The target is a GYD domain-containing protein from Archaea, and the sequence used here may be just one domain of it. The binder, an antibody Fv, sits on a site made of two helical stretches, a strand and the loops around them. It is a heavily charged surface, with acidic and basic side chains close together and a few hydrophobic ones among them.

Target sequence: MWLQMPFFVSLAKWRTKPTKDMVQQADRLWNKFRDEGGKVVSAYWTIGRYDAVVTIEAPSEKAALKALMRWGDLLHTETLVAIPRDEAVKLLE

Starting design: VH: QVQLVQSGAEVKKPGSSVKVSCKASGYTFTDHVIHWVRQAPGQGLEWMGIILPEYDSPYYNQRFKGRVTITADESTSTAYMELSSLRSEDTAVYYCARPLPGTLSFAYWGQGTLVTVSS VL: DIVMTQTPLSLSVTPGQPASISCRSSQSLLDSFGDQLLHWYLQKPGQSPQLLIYKASNRASGVPDRFSGSGSGTDFTLKISRVEAEDVGVYYCMQSFQLPYTFGQGTKLEIK

Modelled complex:
Amino acid sequence: MWLQMPFFVSLAKWRTKPTKDMVQQADRLWNKFRDEGGKVVSAYWTIGRYDAVVTIEAPSEKAALKALMRWGDLLHTETLVAIPRDEAVKLLE
Amino acid sequence: QVQLVQSGAEVKKPGSSVKVSCKASGYTFTDHVIHWVRQAPGQGLEWMGIILPEYDSPYYNQRFKGRVTITADESTSTAYMELSSLRSEDTAVYYCARPLPGTLSFAYWGQGTLVTVSS
Amino acid sequence: DIVMTQTPLSLSVTPGQPASISCRSSQSLLDSFGDQLLHWYLQKPGQSPQLLIYKASNRASGVPDRFSGSGSGTDFTLKISRVEAEDVGVYYCMQSFQLPYTFGQGTKLEIK
Repeated sequence: MWLQMPFFVSLAKWRTKPTKDMVQQADRLWNKFRDEGGKVVSAYWTIGRYDAVVTIEAPSEKAALKALMRWGDLLHTETLVAIPRDEAVKLLE
Repeated sequence: QVQLVQSGAEVKKPGSSVKVSCKASGYTFTDHVIHWVRQAPGQGLEWMGIILPEYDSPYYNQRFKGRVTITADESTSTAYMELSSLRSEDTAVYYCARPLPGTLSFAYWGQGTLVTVSS
Repeated sequence: DIVMTQTPLSLSVTPGQPASISCRSSQSLLDSFGDQLLHWYLQKPGQSPQLLIYKASNRASGVPDRFSGSGSGTDFTLKISRVEAEDVGVYYCMQSFQLPYTFGQGTKLEIK
């Protein structure tokens, strides 16, 4: 069983064209996530099928879901449970 | 106004358990995490763990793994920290703390609960 | 775990004189939002800790402007421009960059 916080990769598309006000709202949601023990490992706006890709650590799957649900009005998301490569390779042993 | 009020001091024998309570008021209990921090006499501060009360979802400092249990009771707005298999080095003041949103730091602290472990 | 190292561990300061406390982390505390996740607390005798500075340089509400914080990455400094008698206590830095959160050993400030 893992002794570290689980990782998640979220693939996102904006539901409407993003605005500066939506970015400010997003920043407030990230502050709340971090206050809850979450960590944003990386965040990128992307070109292509998705508009953004974010990697997070959260204390639990429930904490991750709670944080991601706050984004529902802004983004459609597909979220993957993720394991760091170094840890995943150990599963082959 | 935000308040964190802890249970009173306790004297315990080695090998027993202690459960410290932290009653929150002045805010919606499930909106904010509660942290636990301890301080041995004349020593520094040591972070013990965090809980998200809405999901009763704790995360522990590994140095306490197996001995610490952090829980939350939404109906009474109270968080609990239980430490088992007590040793003399567990003699400390135990604090609960809550962040101020956006600071990622402990803006609100309980008054502390002295737990003394002696034979 | 991130190790936090404070220097000095003890200060004795004449009232009205400046004081400076250093905190060094074993790895960078700069997060992906550009925040330096280093905080300073004061624990006055017989009291719970109180937040002084958050995110390296922001004074918490009610903290006098003689307190200031600076630094980035792994090196951080708390400064008191003019020490007053009420500033006596133990100062702690803390990182919230990753769990478990960790504190420096503390710096005891006394008036001489």

Every structure and outcome here is a computer prediction, with nothing measured in the lab. Antibody residues carry H: for the heavy chain or L: for the light chain, and are numbered sequentially along each chain. Residues without a prefix belong to the target. Each candidate is built on the current lead and compared with it, beginning with the starting design.

The first candidate swaps L:Phe97 to Tyr and is predicted to be tolerated, ranking about level with the start. This CDR-L3 ring rests against Lys39 on the target's strand, and tyrosine does the same. The hydrocarbon stem of a lysine can lie against either ring, and the added hydroxyl seems to contribute little. The starting design remains the current lead.

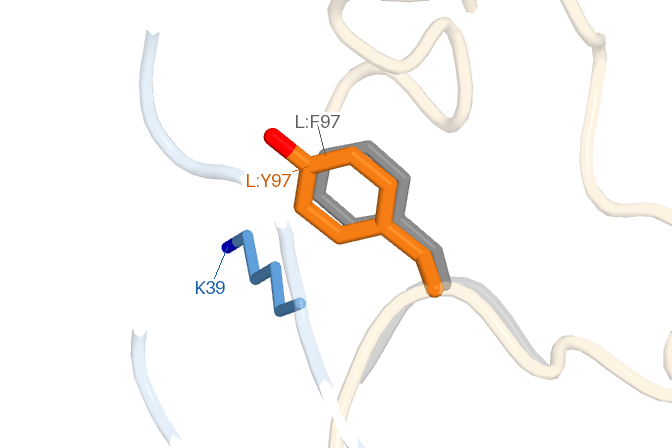
L:Phe97 to Tyr beside Lys39, with the old side chain in gray, the new one in orange and the target in blue. These views use one predicted model apiece and draw its polar contacts as dashes; the discussion ignores those that don't recur across predictions.

Swapping H:Tyr59 to Glu is predicted to be severely damaging. In CDR-H2, the tyrosine lies against Met5, in a loop near the target's N-terminus. An aromatic face is a natural partner for methionine, whereas a carboxylate prefers water, so lost hydrophobic packing is a plausible cause. The glutamate version cannot be placed on the target with confidence, however, so its contacts are unknown. The tyrosine stays.

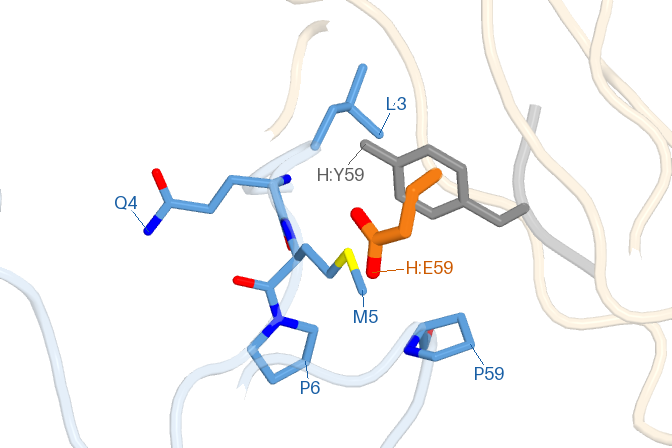
H:Tyr59 to Glu, with the target's Leu3, Gln4, Met5, Pro6 and Pro59.

Next comes H:Pro101 to Glu in CDR-H3, which is predicted to be strongly advantageous. Both residues only graze Asp35, so direct contact does not explain the gain. The differences lie elsewhere: H:His32 settles against Asp35, H:Val33 forms a backbone-to-backbone hydrogen bond with it, and H:Asp31 approaches the similarly charged Glu36. Meanwhile, CDR-L1 gives up some of its contacts with Arg34 and Val40. Removing proline's backbone constraint may let the loops settle differently. This candidate becomes the current lead.

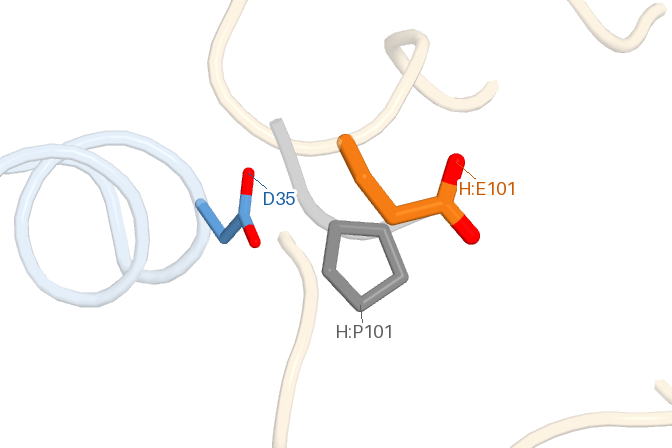
H:Pro101 to Glu, next to the target's Asp35.

Two CDR-H2 swaps, H:Ser57 to Val and H:Pro58 to Tyr, are together predicted to be damaging. The serine touches Pro59, while the valine meets Lys62 and Ala63 as the antibody shifts on the target. The proline brushes Trp2, and its replacement finds no consistent partner. Losing a small polar residue or a loop-stiffening proline could each be responsible, but the pair cannot tell us which. Neither swap is kept.

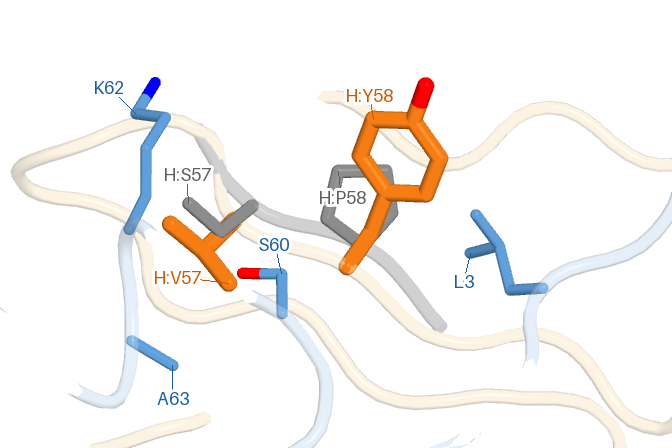
H:Ser57 to Val and H:Pro58 to Tyr near Leu3, Ser60, Lys62 and Ala63, with the old binder overlaid on the new pose.

Another candidate combines H:Tyr55 to Asp with H:Gly102 to Asp, and it is predicted to be damaging. In CDR-H2, the tyrosine covers Lys62 and Ala63 on a target helix, while the shorter aspartate keeps only Lys62. In CDR-H3, H:Asp102 retains glycine's backbone hydrogen bond to Asp35 and reaches Asn31, but it also puts a negative charge beside that of Asp35. Reduced packing and charge repulsion are both reasonable suspects, and the current lead stands.

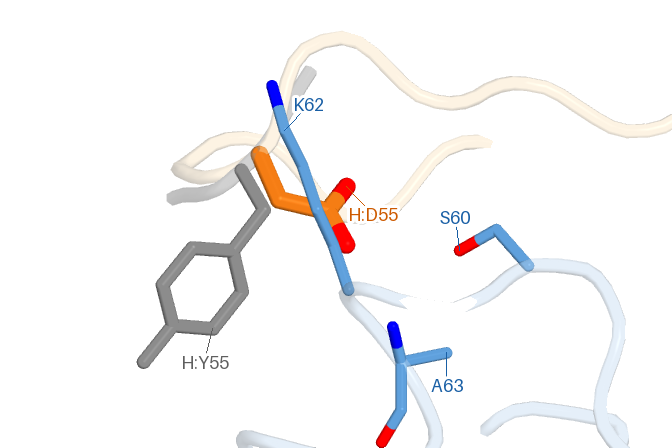
H:Tyr55 to Asp near Ser60, Lys62 and Ala63, with the old binder overlaid on the new pose.

Back in CDR-L3, L:Phe97 to Asp is predicted to be tolerated, with no real change in rank. In the current lead, this position hydrogen-bonds to Lys39 through its backbone. Aspartate preserves that bond and adds a salt bridge to the same lysine. Why no gain? Charged groups must shed some water to pair up, and that cost, along with the loss of the ring, may cancel the attraction. Phenylalanine is retained.

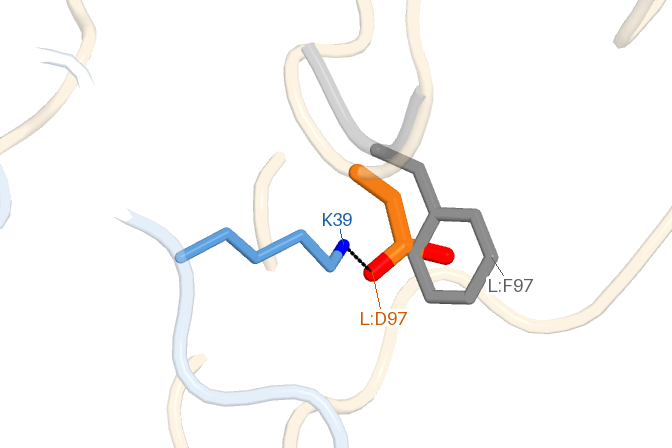
L:Phe97 to Asp, beside the target's Lys39.

H:Tyr59 to Glu now appears on the lead carrying H:Glu101, where it is predicted to be severely damaging. Here the tyrosine only skims Trp2, Leu3 and Gln4, and the glutamate ends up against Pro59 with the antibody repositioned. Such light contacts hardly account for so large a loss. Still, the same result in two backgrounds suggests that this spot needs the ring, dislikes the charge, or both. The swap is dropped.

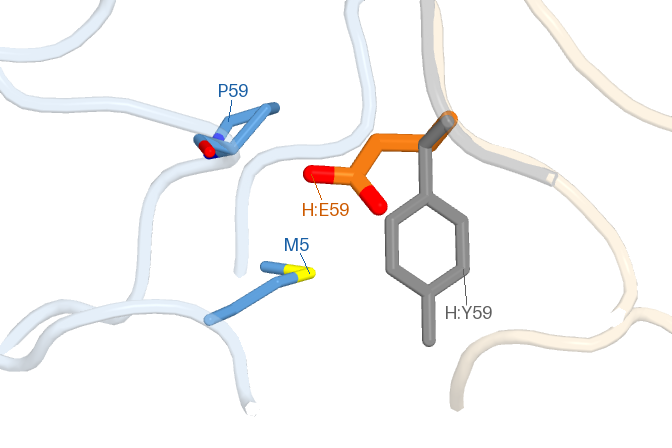
H:Tyr59 to Glu near Met5 and Pro59, with the old binder superimposed on the new pose.

Pairing H:Val33 to Pro with H:Glu54 to Asp is predicted to be damaging. The CDR-H1 valine leans on Glu36 and shares a backbone hydrogen bond with Asp35. Proline touches both residues, but the bond is gone. In CDR-H2, the shorter acid keeps the salt bridge to Lys66 and also rests against that lysine. The more visible loss is at the proline, though this pair alone cannot assign blame. The current lead is unchanged.

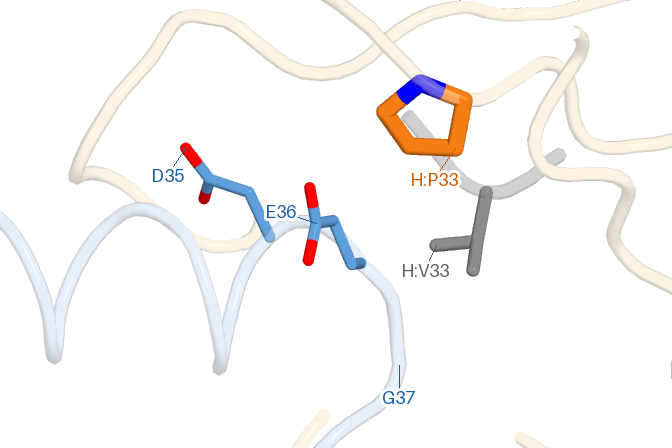
H:Val33 to Pro, with the target's Asp35, Glu36 and Gly37.

On its own, H:Val33 to Pro is predicted to be damaging as well. Contact with Glu36 survives, but the backbone bond to Asp35 again disappears, as does the neighboring contact from H:His32. Proline has no amide hydrogen to donate and restricts the backbone's shape, which probably suits this particular arrangement of loops poorly. The loss therefore does not require the H:Glu54 swap, and the candidate is set aside.

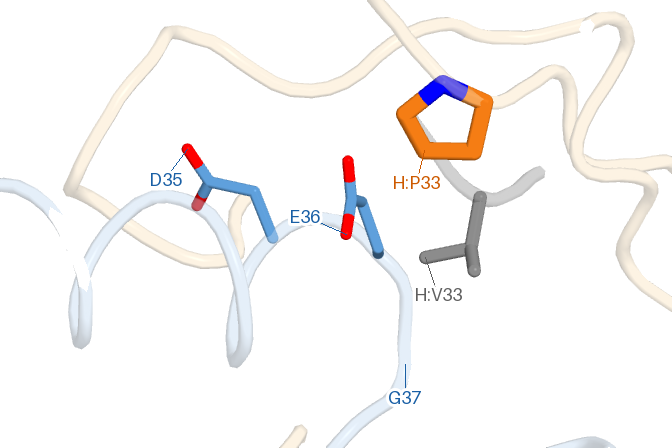
H:Val33 to Pro, alongside Asp35, Glu36 and Gly37 of the target.

The single swap H:Tyr55 to Asp is predicted to be damaging. Where the ring lies across Lys62 and Ala63, aspartate makes only glancing contact with them and with Lys66. An acid might look attractive near two lysines, but this helix appears to reward a broad packing surface more than another negative charge. This swap could account for the earlier loss alongside H:Asp102, whose own effect remains unknown. The lead keeps its tyrosine.

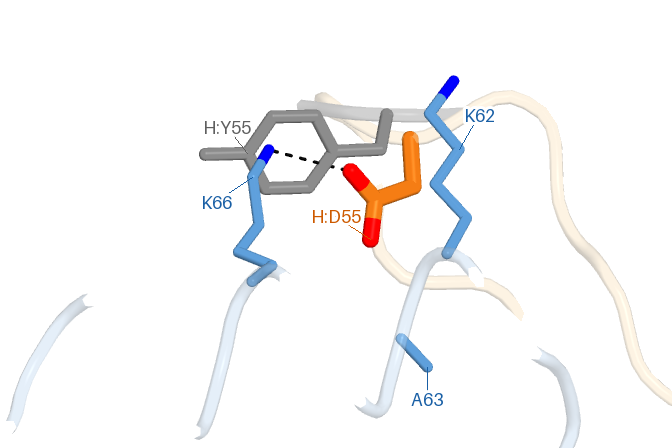
H:Tyr55 to Asp near Lys62, Ala63 and Lys66, with the old binder laid over the new pose.

The next candidate joins H:Val33 to Pro with H:Leu52 to Thr, and it is predicted to be advantageous. Proline again keeps Glu36 and loses the backbone bond to Asp35. In CDR-H2, leucine touches Glu36 and Pro59, while the smaller threonine touches only Glu36. The antibody shifts, bringing H:Ile50 against Glu36 and restoring a backbone hydrogen bond from H:Asp31 to Lys32, although H:Glu54 now sits near the negative charge of Glu36.

Since proline alone loses ground on the same lead, threonine makes the difference here, perhaps by leaving room for a fit that accommodates the proline. Threonine has not been tried without it. Both swaps go forward in the new lead.

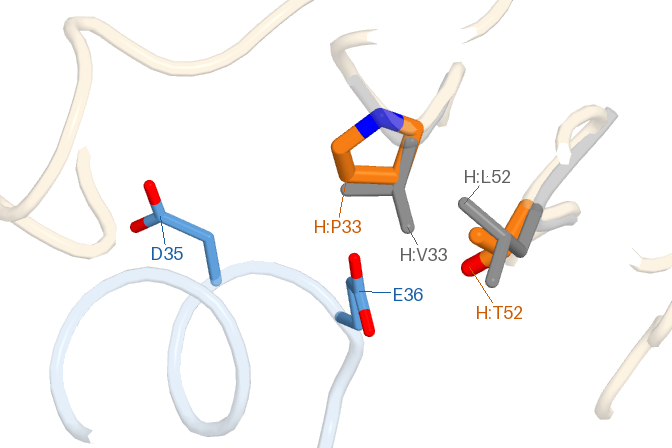
H:Val33 to Pro and H:Leu52 to Thr near Asp35 and Glu36, with the old binder overlaid on the new pose.

Reverting H:Glu101 to Pro is predicted to be tolerated, leaving the ranking much the same. Either residue scarcely reaches Asp35. With proline, H:Pro99 loses its contact with Asp35 and H:Leu104 its backbone hydrogen bond there, at no evident cost. A swap that mattered greatly in one background thus matters little in another, possibly because H:Pro33 and H:Thr52 now set the fit. The current lead keeps glutamate.

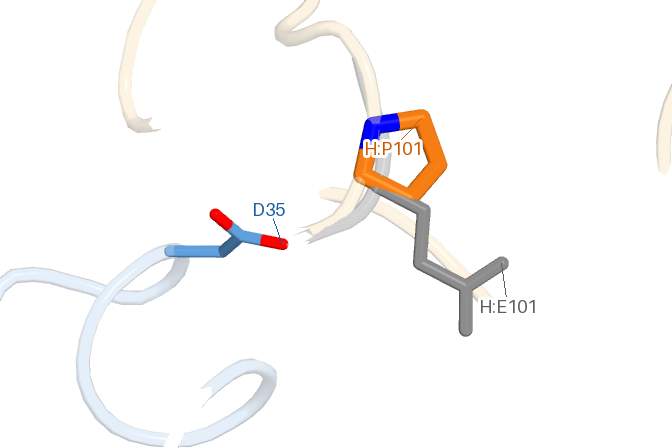
H:Glu101 to Pro, next to the target's Asp35.

Together, H:Glu101 to Asp and L:Ser32 to Asn are predicted to be tolerated, with no clear gain or loss. The shorter acid remains at the fringe of Asp35. In CDR-L1, serine's hydrogen bond to the Val40 backbone gives way to asparagine resting against Val40, and L:Gln98 gains a hydrogen bond to Lys39. These exchanges may roughly balance, and neither swap is carried forward.

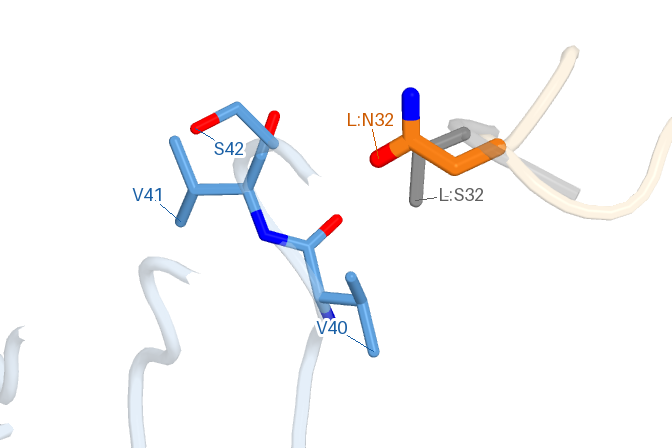
L:Ser32 to Asn, beside the target's Val40, Val41 and Ser42.

A candidate with H:Pro99 to Leu and L:Ser32 to Val is predicted to be advantageous. In CDR-H3, leucine sits against Asp35 as proline did, while the light-chain valine trades serine's hydrogen bond for packing against Val40. L:Gln98 again bonds to Lys39, and H:Gly102 and H:Leu104 lose their backbone bonds to Asp35.

The L:Gln98 bond also appeared with asparagine and brought no net gain, so it is unlikely to be the whole explanation. A better hydrophobic match to Val40 or a less constrained CDR-H3 could contribute, but neither swap is tested alone. Both enter the current lead.

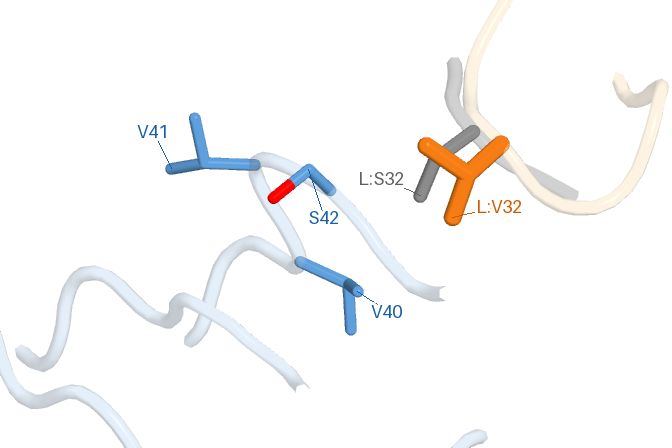
L:Ser32 to Val, beside the target's Val40, Val41 and Ser42.

Changing H:Pro33 to His is predicted to be damaging. Histidine reaches Asp35 as well as the Glu36 that proline touches, but H:Tyr55 loses its packing against Glu36. The larger ring may disturb the way CDR-H1 and CDR-H2 gather around that glutamate, so touching more of the target is no guarantee of a better fit. Proline stays.

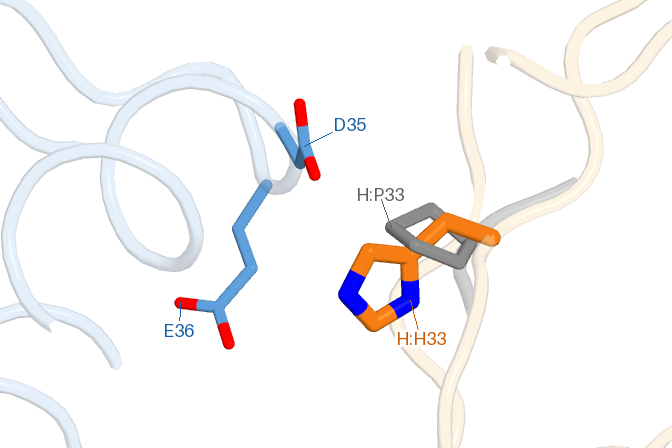
H:Pro33 to His, with the target's Asp35 and Glu36.

The best design of the series carries H:Val33 to Pro, H:Leu52 to Thr, H:Pro99 to Leu, H:Pro101 to Glu and L:Ser32 to Val. It ranks far above the start in predicted binding, and its interface is modelled with confidence.

Final design: VH: QVQLVQSGAEVKKPGSSVKVSCKASGYTFTDHPIHWVRQAPGQGLEWMGIITPEYDSPYYNQRFKGRVTITADESTSTAYMELSSLRSEDTAVYYCARLLEGTLSFAYWGQGTLVTVSS VL: DIVMTQTPLSLSVTPGQPASISCRSSQSLLDVFGDQLLHWYLQKPGQSPQLLIYKASNRASGVPDRFSGSGSGTDFTLKISRVEAEDVGVYYCMQSFQLPYTFGQGTKLEIK

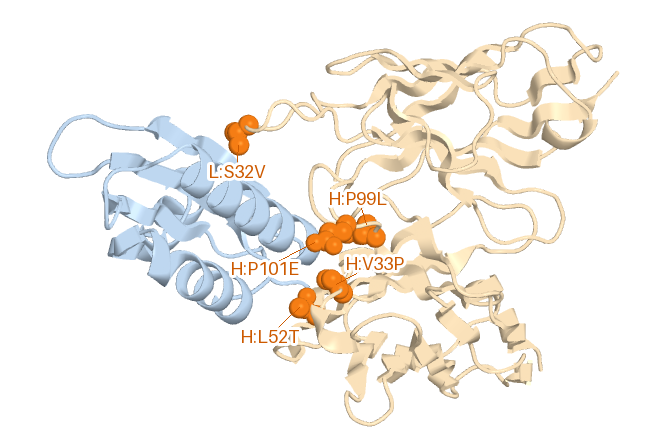
The whole final complex, with the target in pale blue, the binder in pale orange and the side chains that differ from the start as orange spheres.

What does this target want from a binder? The predictions favor keeping two aromatic residues in CDR-H2: H:Tyr59 against Met5 and Pro59, and H:Tyr55 across Lys62, Ala63 and Lys66, with a hydrogen bond to Glu36. Around Glu36, they favor compact, uncharged side chains chosen as a set, with H:Pro33 and H:Thr52 beside H:Ile50. They also favor the combination of H:Leu99 on Asp35 and L:Val32 on Val40.

In the modelled complex, acids meet the target's basic residues: H:Glu54 pairs with Lys66 and Arg70, and L:Asp31 and L:Asp35 pair with Arg34, while L:Phe33 covers Trp30, Arg34 and Val40. No candidate isolates the worth of these contacts. There is more evident freedom at L:Phe97, which accepts tyrosine or aspartate, and at H:Glu101 once H:Pro33 and H:Thr52 are present.

The predictions argue against replacing either CDR-H2 tyrosine with an acid, above all H:Tyr59, and against enlarging H:Ser57 and H:Pro58 together. They also disfavor histidine in place of H:Pro33, and that proline itself unless H:Thr52 comes with it.